# Supplementary Note: Side-Chain Swaps in a Two-Helix Minibinder Against an SRPBCC Domain-Containing Protein

## The target surface

The surface covered by the binder is mostly greasy, with a fringe of positive charge. It belongs to an SRPBCC domain-containing protein from Marinobacter, and it combines one face of a long helix near the C-terminal end with several neighboring loops and a short stretch of strand. Proteins of this fold typically enclose a deep pocket that holds small hydrophobic molecules.

Target sequence: MSTPDVEVGIDIDAGAEVVWKILSDFEHWDDWHGPGIEIKKNDERPEKLIFRAGPLPVTINLFGVKVVDGKSIEWTGALPLSRSLLHGKRKLILEETSKGSCRFTQKESFFGLVSPLFRKKLSALYQKNYSQFNENMKSIAESQSNQ

Starting binder, 70 residues: GLLRFLMQMLQVLYFMIRVLLSPEGDPGDDDDDEGLSPEDKELKRRQKAFLAFLQAAYPIVRRAAIRVAQ

Co-folded model of the target and the binder:
Amino acid sequence: MSTPDVEVGIDIDAGAEVVWKILSDFEHWDDWHGPGIEIKKNDERPEKLIFRAGPLPVTINLFGVKVVDGKSIEWTGALPLSRSLLHGKRKLILEETSKGSCRFTQKESFFGLVSPLFRKKLSALYQKNYSQFNENMKSIAESQSNQ
Amino acid sequence: GLLRFLMQMLQVLYFMIRVLLSPEGDPGDDDDDEGLSPEDKELKRRQKAFLAFLQAAYPIVRRAAIRVAQ
């Protein structure tokens, strides 16, 4: 809990409300987040992420989804059949820094019986992917804020 | 059923092997396996072969699952 395996943040020159609207619109993440990422919902709550950019689809089941409106989203993500073996706790945090500016931070830690085997690789891979996520969020939020 | 379990298992194995093969976090260098032991290089070759097998097997299992559901 004290130090996450992944922590990446970005300062965004857009109001927190602009960023939150984009972030909480789970059905349209594929429009800006990156290719082939789909969020499936059950009763307005995200239930799974499906990555279809590669030759095999990869499903990540989401558990314990918590949304604090305007502030944060968190969940536990796991591959099918493998939650006790390996899972990640992800938190997306939005903090207003001043009027018209905010900081968006993603944190994730890995858990489960085999997590030490994968931790180094997952941390490096997720640092890269979540940094790209943050750049994409910054780009679209600032574009919409200038309109 | 058994076909759904197999499809899920293929996805899990595919993801885990892709993570192990990713260049991020490698102790080595610029993409050419420099800095890896002979054992680690052989492991990577086997992992790549297994990925190719999973890619070939997945559509076969998927088509079989569709056929059984009909």
């Amino acid at each position: 809990m004290s130090t996450p395996d992944v922590e990446v943040g970005i300062d965004i020159d857009a109001g927190a409300e602009v960023v939150w609207k984009i972030l909480s619109d789970f059905e349209h993440w594929d429009d800006w987040h990156g290719p082939g990422i789909e969020i499936k919902k059950n009763d307005e709550r995200p239930e799974k992420l499906i990555f279809r950019a590669g030759p095999l689809p990869v499903t990540i089941n989401l558990f314990g989804v918590k949304v604090v409106d305007g502030k944060s989203i968190e969940w536990t993500g796991a591959l099918p059949l493998s939650r006790s073996l390996l899972h990640g706790k992800r938190k997306l945090i939005l903090e207003e820094t001043s009027k018209g500016s905010c900081r968006f931070t993603q944190k994730e830690s890995f858990f489960g019986l085999v997590s030490p085997l994968f931790r180094k690789k997952l941390s490096a891979l997720y640092q890269k992917n979540y940094s790209q996520f943050n750049e994409n969020m910054k780009s679209i939020a600032e574009s919409q804020s200038n309109q | 059923g058994l076909l759904r379990f197999l499809m899920q298992m293929l996805q899990v194995l595919y993801f885990m092997i892709r993570v192990l093969l990713s260049p991020e976090g490698d102790p080595g260098d610029d993409d050419d396996d420099e800095g890896l032991s002979p054992e680690d290089k052989e492991l990577k070759r086997r992992q790549k072969a297994f990925l190719a097998f999973l890619q070939a097997a997945y559509p076969i299992v998927r088509r079989a699952a569709i056929r059984v559901a009909q």

On the target's helix, Leu117, Phe118, Leu122, Ala124 and Leu125 supply nonpolar surface, while Lys120, Lys121 and Lys128 supply positive charge. Beside the helix lie the loop residues Gly54 to Pro57, the strand residues Val58 and Thr59, and a second loop region that includes Leu79, Pro80, Leu81, Ser82 and Leu86. The binder has two helices, joined by a long loop rich in acidic residues.

Structures and effects alike are computed, not measured: each reported effect rests on how a structure prediction model scores the interface. Each variant is compared with the baseline, the best design so far, and its swaps are carried forward only if predicted binding improves.

## The connecting loop and the far part of helix 2

The first variant carries Pro23→Leu, in the loop just after binder helix 1. Per the model, binding after this swap moves downward relative to the baseline, which here is the starting design. Neither version has a dependable modelled placement on the target, so contacts cannot explain the result. One possible reason is that proline stiffens the loop and leucine does not.

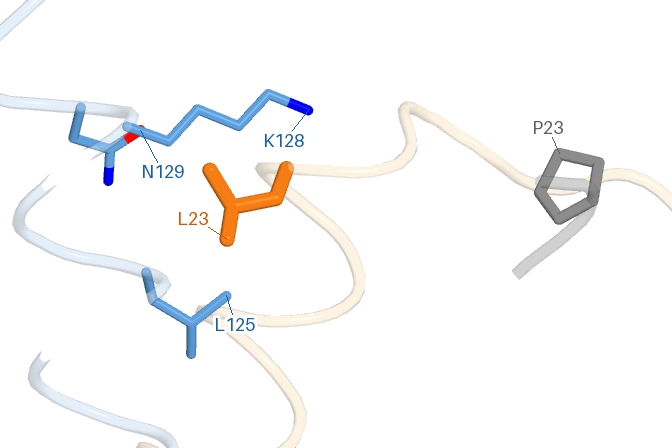
Close-up of Pro23→Leu, with the old side chain in gray, the new one in orange and the target's Leu125, Lys128 and Asn129 in blue. Here and below, any dashes link polar atoms that lie close in one sampled model; the discussion ignores those that don't recur across predictions.

The next variant pairs Leu54→Met with Gln55→Glu, both on binder helix 2. Predicted binding is evaluated for the two together, and they neither help nor hurt. The placement remains uncertain before and after, so there are no reliable contacts to compare. Both swaps keep roughly the same side-chain size, which may be why so little changes, although Glu55 does add a negative charge.

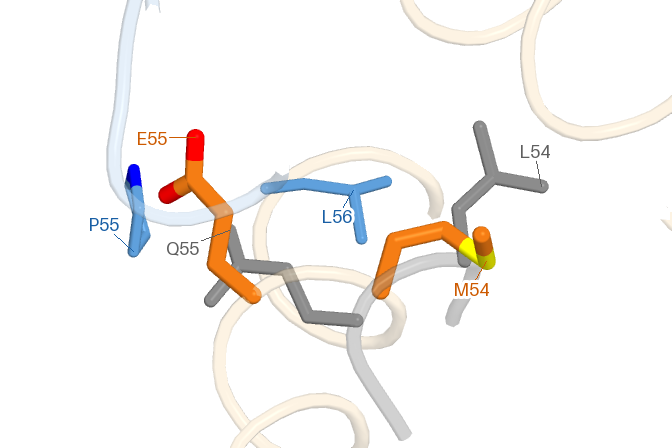
Close-up of Leu54→Met and Gln55→Glu near the target's Pro55 and Leu56.

Asp29→Ser, in the connecting loop, is then combined with Lys48→Arg, on helix 2. The predicted binding outlook for the pair is positive, and both swaps enter the baseline. Neither Ser29 nor Arg48 holds a steady contact with the target, so the gain has no direct explanation at the interface. Asp29 begins a crowded run of acidic residues, and removing one negative charge may ease repulsion within the loop. Lys48→Arg keeps its positive charge. The two swaps were not separated, so neither can be credited alone.

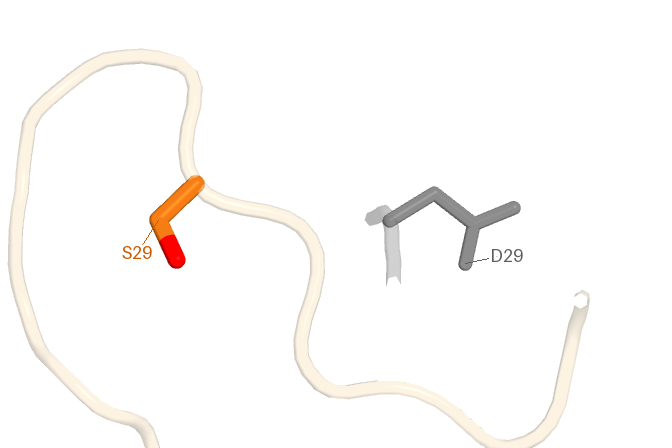
Close-up of Asp29→Ser, with no target residue close enough to be drawn.

The Tyr58→Phe variant, changed near the end of helix 2, is scored against that updated baseline. Its predicted binding is judged far better, and Phe58 is carried forward. Tyr58 had rested against the target's Leu56 and Pro57, yet Phe58 has no steady target contact. The gains appear elsewhere: binder Met16 now meets the target's Leu86, while Val19 and Glu24 both reach its Leu125. In exchange, Glu24 gives up a contact with the target's Lys121, and Gln55 gives up one with its Pro55. Phenylalanine lacks tyrosine's polar hydroxyl, which may let the binder settle differently, but the contacts do not prove this.

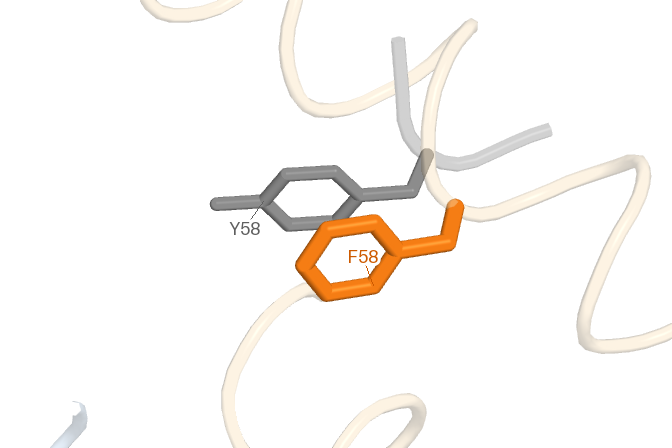
Close-up of Tyr58→Phe, with no target residue close enough to be drawn.

## Contacts along the target's long helix

Val19→Met changes a residue on binder helix 1 that faces the target's helix. Per the model, binding after the swap moves sharply downward relative to the baseline. Val19 nestles against the target's Phe118, Leu122 and Leu125, whereas the methionine version has no dependable placement. Both side chains are nonpolar, so the likelier problem is shape: methionine is longer and more flexible than the compact valine.

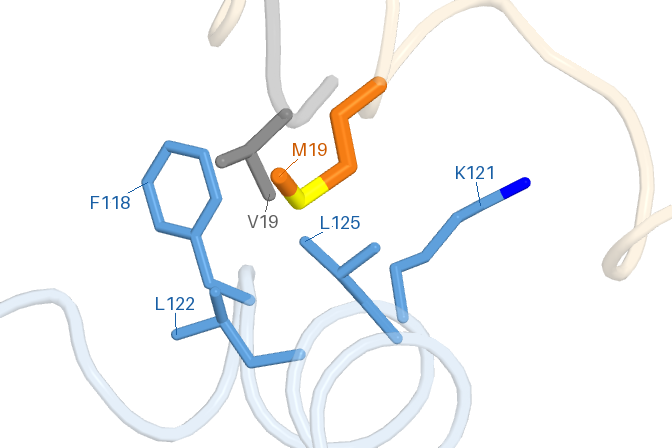
Close-up of Val19→Met beside the target's Phe118, Lys121, Leu122 and Leu125.

Gln11→Ala, on helix 1, is tried together with Leu43→Phe, on helix 2. Predicted binding is evaluated for the pair, which hurts it badly. In the baseline, the Gln11 side chain hydrogen-bonds to the backbone of the target's Thr59, and Leu43 lies against the target's Leu117 and Lys120. The variant has no dependable placement. Alanine cannot make the hydrogen bond, but the extra bulk of Phe43 may matter as much or more, and the pair does not show which swap is responsible.

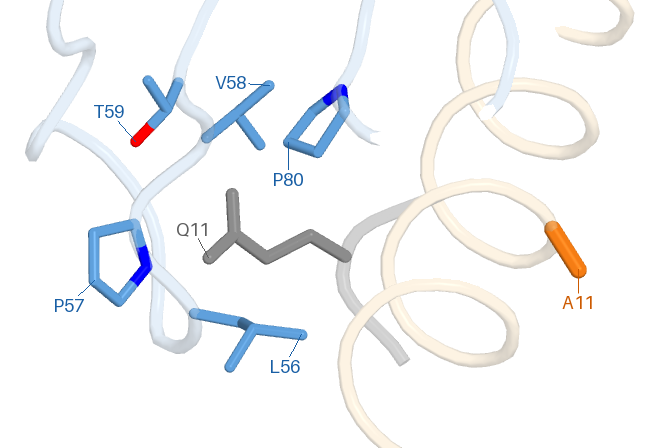
Close-up of Gln11→Ala near the target's Leu56, Pro57, Val58, Thr59 and Pro80.

Another variant joins Gly25→Glu, in the connecting loop, to Phe50→Trp, on helix 2. Its predicted binding outlook is strongly negative. Gly25 only grazes the target's Lys120 and Ala124, while Phe50 sits firmly against Leu117 and Phe118 of the target. Neither replacement has a dependable position. Both are larger than the residues they replace, so crowding is a plausible cause, though the effect cannot be assigned to either swap.

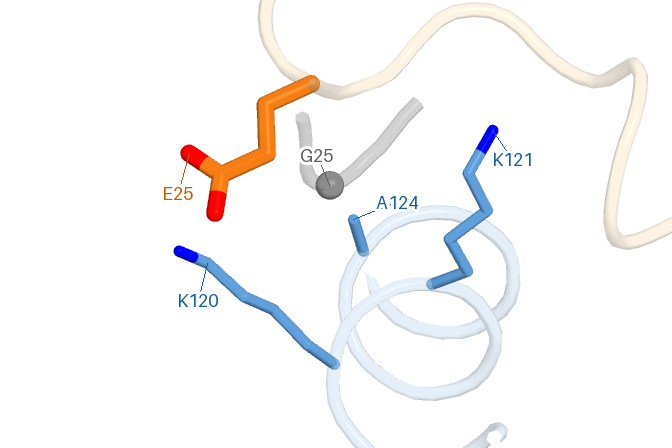
Close-up of Gly25→Glu near the target's Lys120, Lys121 and Ala124.

The Asp40→Asn variant, altered on helix 2, is scored on its own against the baseline. Its predicted binding is judged far worse. Asp40 forms a salt bridge with the target's Lys120, and the confident placement disappears with the swap. Asparagine is nearly the same size but carries no charge, so the loss of charge pairing is the likely reason.

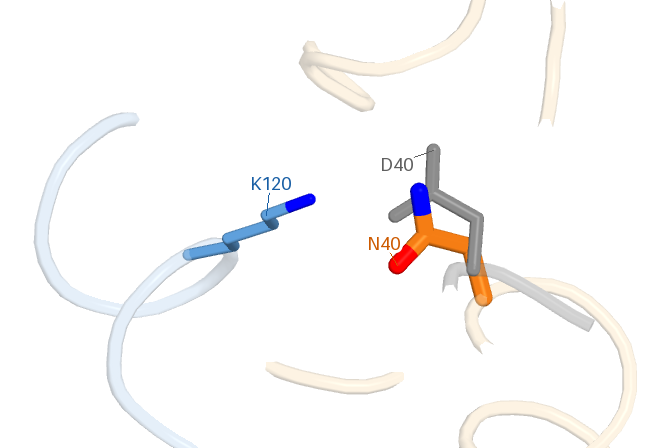
Close-up of Asp40→Asn beside the target's Lys120.

## Helix 1 across the target's loops

Gln8→Phe lies on helix 1, over one of the target's loops. Per the model, binding after the swap moves neither up nor down relative to the baseline. Gln8 and Phe8 both rest against the target's Pro80 and Leu81. The nonpolar ring suits these neighbors, but it seems to add nothing beyond what glutamine already provides.

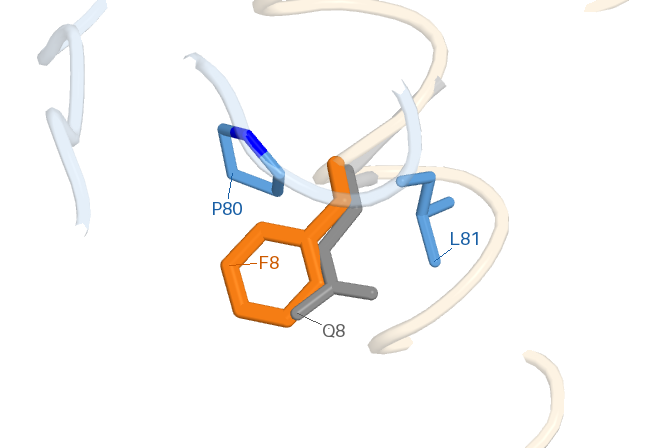
Close-up of Gln8→Phe on the target's Pro80 and Leu81.

Tyr14→Asp and Leu20→Lys, both on helix 1, are tested together. Predicted binding is evaluated for the pair, which hurts it severely. Tyr14 covers the target's Pro55, Leu56 and Val58, and Leu20 presses against its Phe118. With the swaps, the dependable placement is gone. Each one puts a charge where the target offers nonpolar surface, a likely mismatch, but their separate shares are unknown.

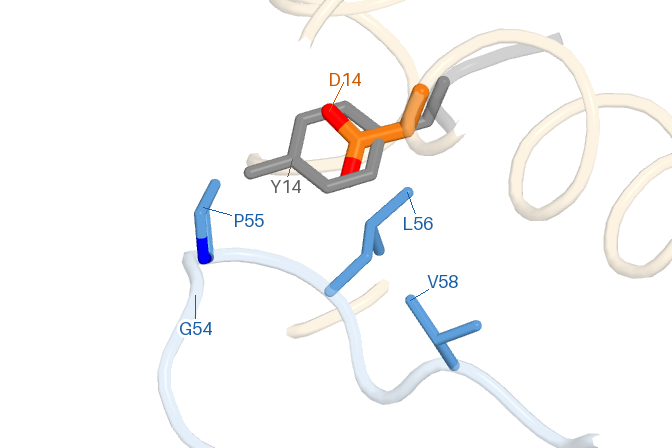
Close-up of Tyr14→Asp near the target's Gly54, Pro55, Leu56 and Val58.

Arg4→Gly is a swap near the start of helix 1. The predicted binding outlook is neutral. Neither Arg4 nor Gly4 holds a steady contact with the target. The arginine side chain therefore appears dispensable, at least when nothing bulky replaces it.

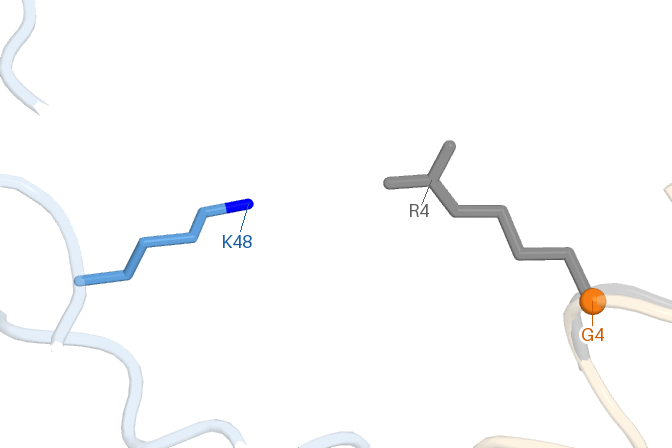
Close-up of Arg4→Gly, with the target's Lys48 drawn.

Gln8→Asp returns to a position on helix 1 and is paired with Leu43→Lys on helix 2. The variant is scored against the baseline, and its predicted binding is judged far worse. The baseline contacts of Gln8 with the target's Pro80 and Leu81, and of Leu43 with its Leu117 and Lys120, are no longer modelled with confidence. Both swaps bring charge to largely nonpolar contacts, which probably disfavors them, but this pair cannot show which one does the damage.

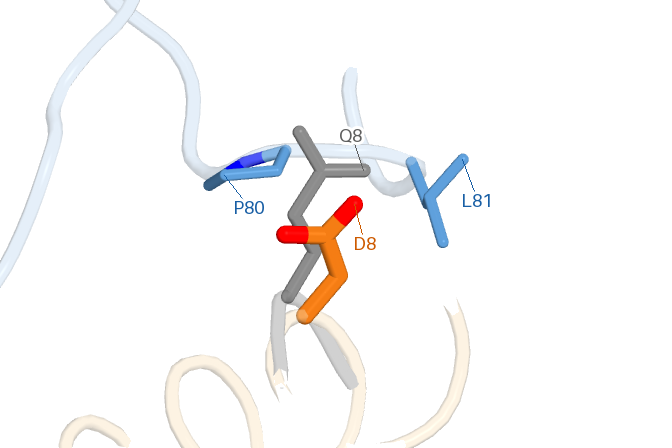
Close-up of Gln8→Asp near the target's Pro80 and Leu81.

Met16→Gly removes a long side chain from the middle of helix 1. Per the model, binding after the swap moves far downward relative to the baseline. Met16 fills space against the target's Leu86 and Phe118, while Gly16 merely grazes Phe118. Binder Val12 also loses its contact with the target's Pro80, although Glu24 settles more closely against Lys128. Glycine has no side chain to fill the gap, which likely accounts for much of the loss.

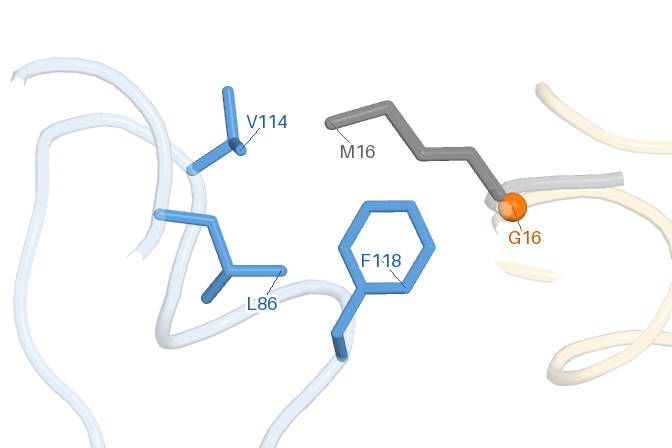
Close-up of Met16→Gly near the target's Leu86, Val114 and Phe118.

Arg4→Ile revisits the start of helix 1. Predicted binding is evaluated for this single swap, which hurts it greatly. Residue 4 has no steady target contact in either version, but Met16 loses the target's Leu86 and Val19 loses its Leu125. Since glycine is tolerated here, losing arginine's charge cannot be the whole story. The greasy, branched isoleucine may itself be disruptive, though the contacts do not show how.

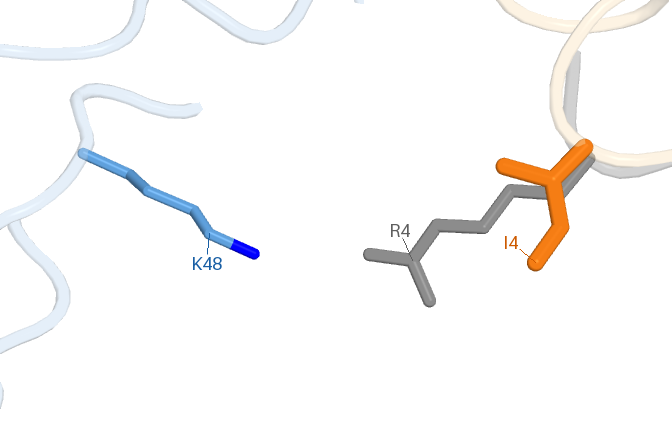
Close-up of Arg4→Ile, with the target's Lys48 drawn.

## Helix 2 beside Lys120, and the edges of the interface

Leu43→Lys is now examined alone on helix 2. Its predicted binding outlook is strongly negative. Leucine's contacts with the target's Leu117 and Lys120 give way to a placement that cannot be relied on. A positive charge beside Lys120 probably brings repulsion. This swap alone is enough for a large predicted loss, so the earlier pairing with Gln8→Asp says little about Asp8.

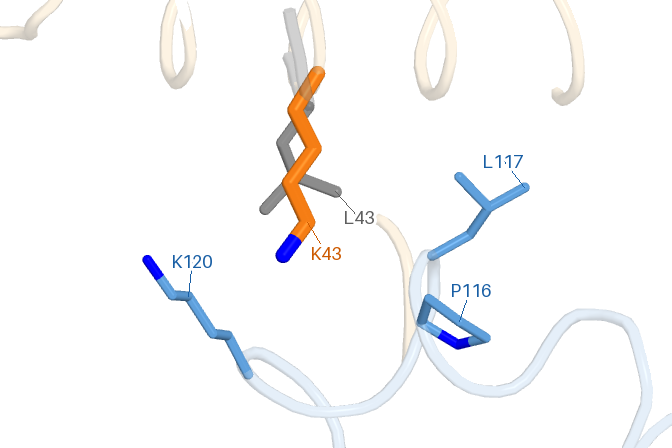
Close-up of Leu43→Lys beside the target's Pro116, Leu117 and Lys120.

The Met7→Arg variant, changed on helix 1, is scored against the baseline. Its predicted binding is judged equivalent. Met7 only brushes the target's Leu56, and Arg7 makes no steady contact. Val12 also loses the target's Pro80, without a visible penalty. There was little contact at position 7 to lose, which fits the flat result.

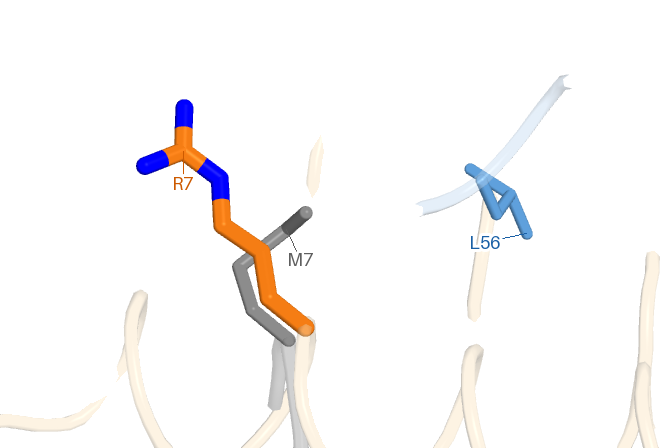
Close-up of Met7→Arg near the target's Leu56.

Gln11→Ser, on helix 1, is combined with Glu24→Ile, in the loop that follows. Per the model, binding after the two swaps moves neither up nor down relative to the baseline. Gln11's hydrogen bond to the backbone of the target's Thr59 is lost, and Ser11 only skims Leu56 and Pro57. Ile24 keeps Glu24's contacts with the target's Ala124 and Leu125 but gives up the salt bridge with Lys128. Val19 also loses its contact with Leu125. The nonpolar contact retained by Ile24 may offset the lost polar ones, but opposing effects within the pair cannot be ruled out.

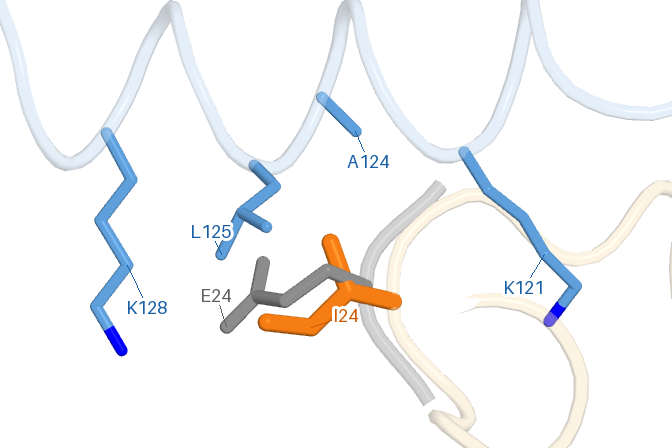
Close-up of Glu24→Ile near the target's Lys121, Ala124, Leu125 and Lys128.

## The final design

The best design overall carries Asp29→Ser, Lys48→Arg and Tyr58→Phe. Its predicted binding is far better than that of the starting design, and its modelled placement is confident.

Final binder: GLLRFLMQMLQVLYFMIRVLLSPEGDPGSDDDDEGLSPEDKELKRRQRAFLAFLQAAFPIVRRAAIRVAQ

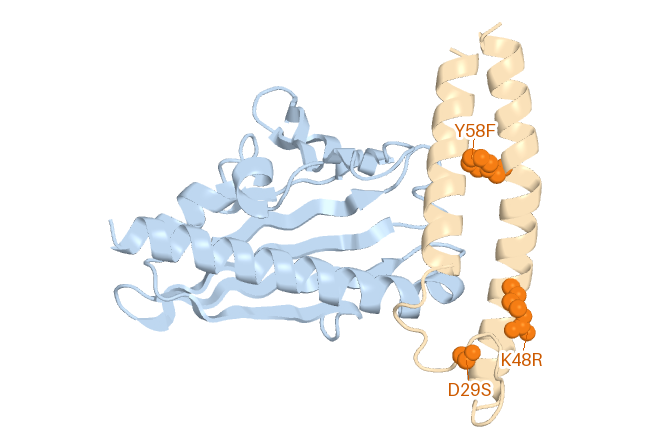
The whole final complex, with the target in pale blue, the binder in pale orange and the side chains that differ from the start as orange spheres.

## What this target wants from a binder

The predictions favor a nonpolar helix 1 laid against the target's helix and loops. Val19 should stay compact, and Met16 should keep its bulk. Tyr14 and Leu20 also meet nonpolar surface, and charge there looks unwise, though those two were changed only together. Phe5, Val12 and Phe15 add similar contacts but were not tested.

On helix 2, Asp40 needs its negative charge to pair with the target's Lys120. Leu43 should remain nonpolar and, in particular, should not become lysine; phenylalanine there is also doubtful, but was tried only alongside another swap. Phe50 fills a greasy site where tryptophan is suspect for the same reason. Untested contacts worth preserving include Gln47's side-chain hydrogen bond to the backbone of the target's Leu117, Asp26's salt bridge with Lys121, and the hydrogen bond from Ser22's backbone to Lys121.

Other positions look more forgiving. Position 8 accepts glutamine or phenylalanine, and position 7 accepts methionine or arginine. Position 4 tolerates glycine but not isoleucine, a reminder that a residue without target contacts can still matter. The polar contacts of Gln11 and Glu24 appear replaceable when both residues change together, but neither has been shown to be dispensable alone. Finally, Phe58 is strongly favored over tyrosine despite touching nothing steadily, so swaps away from the direct contacts also deserve testing.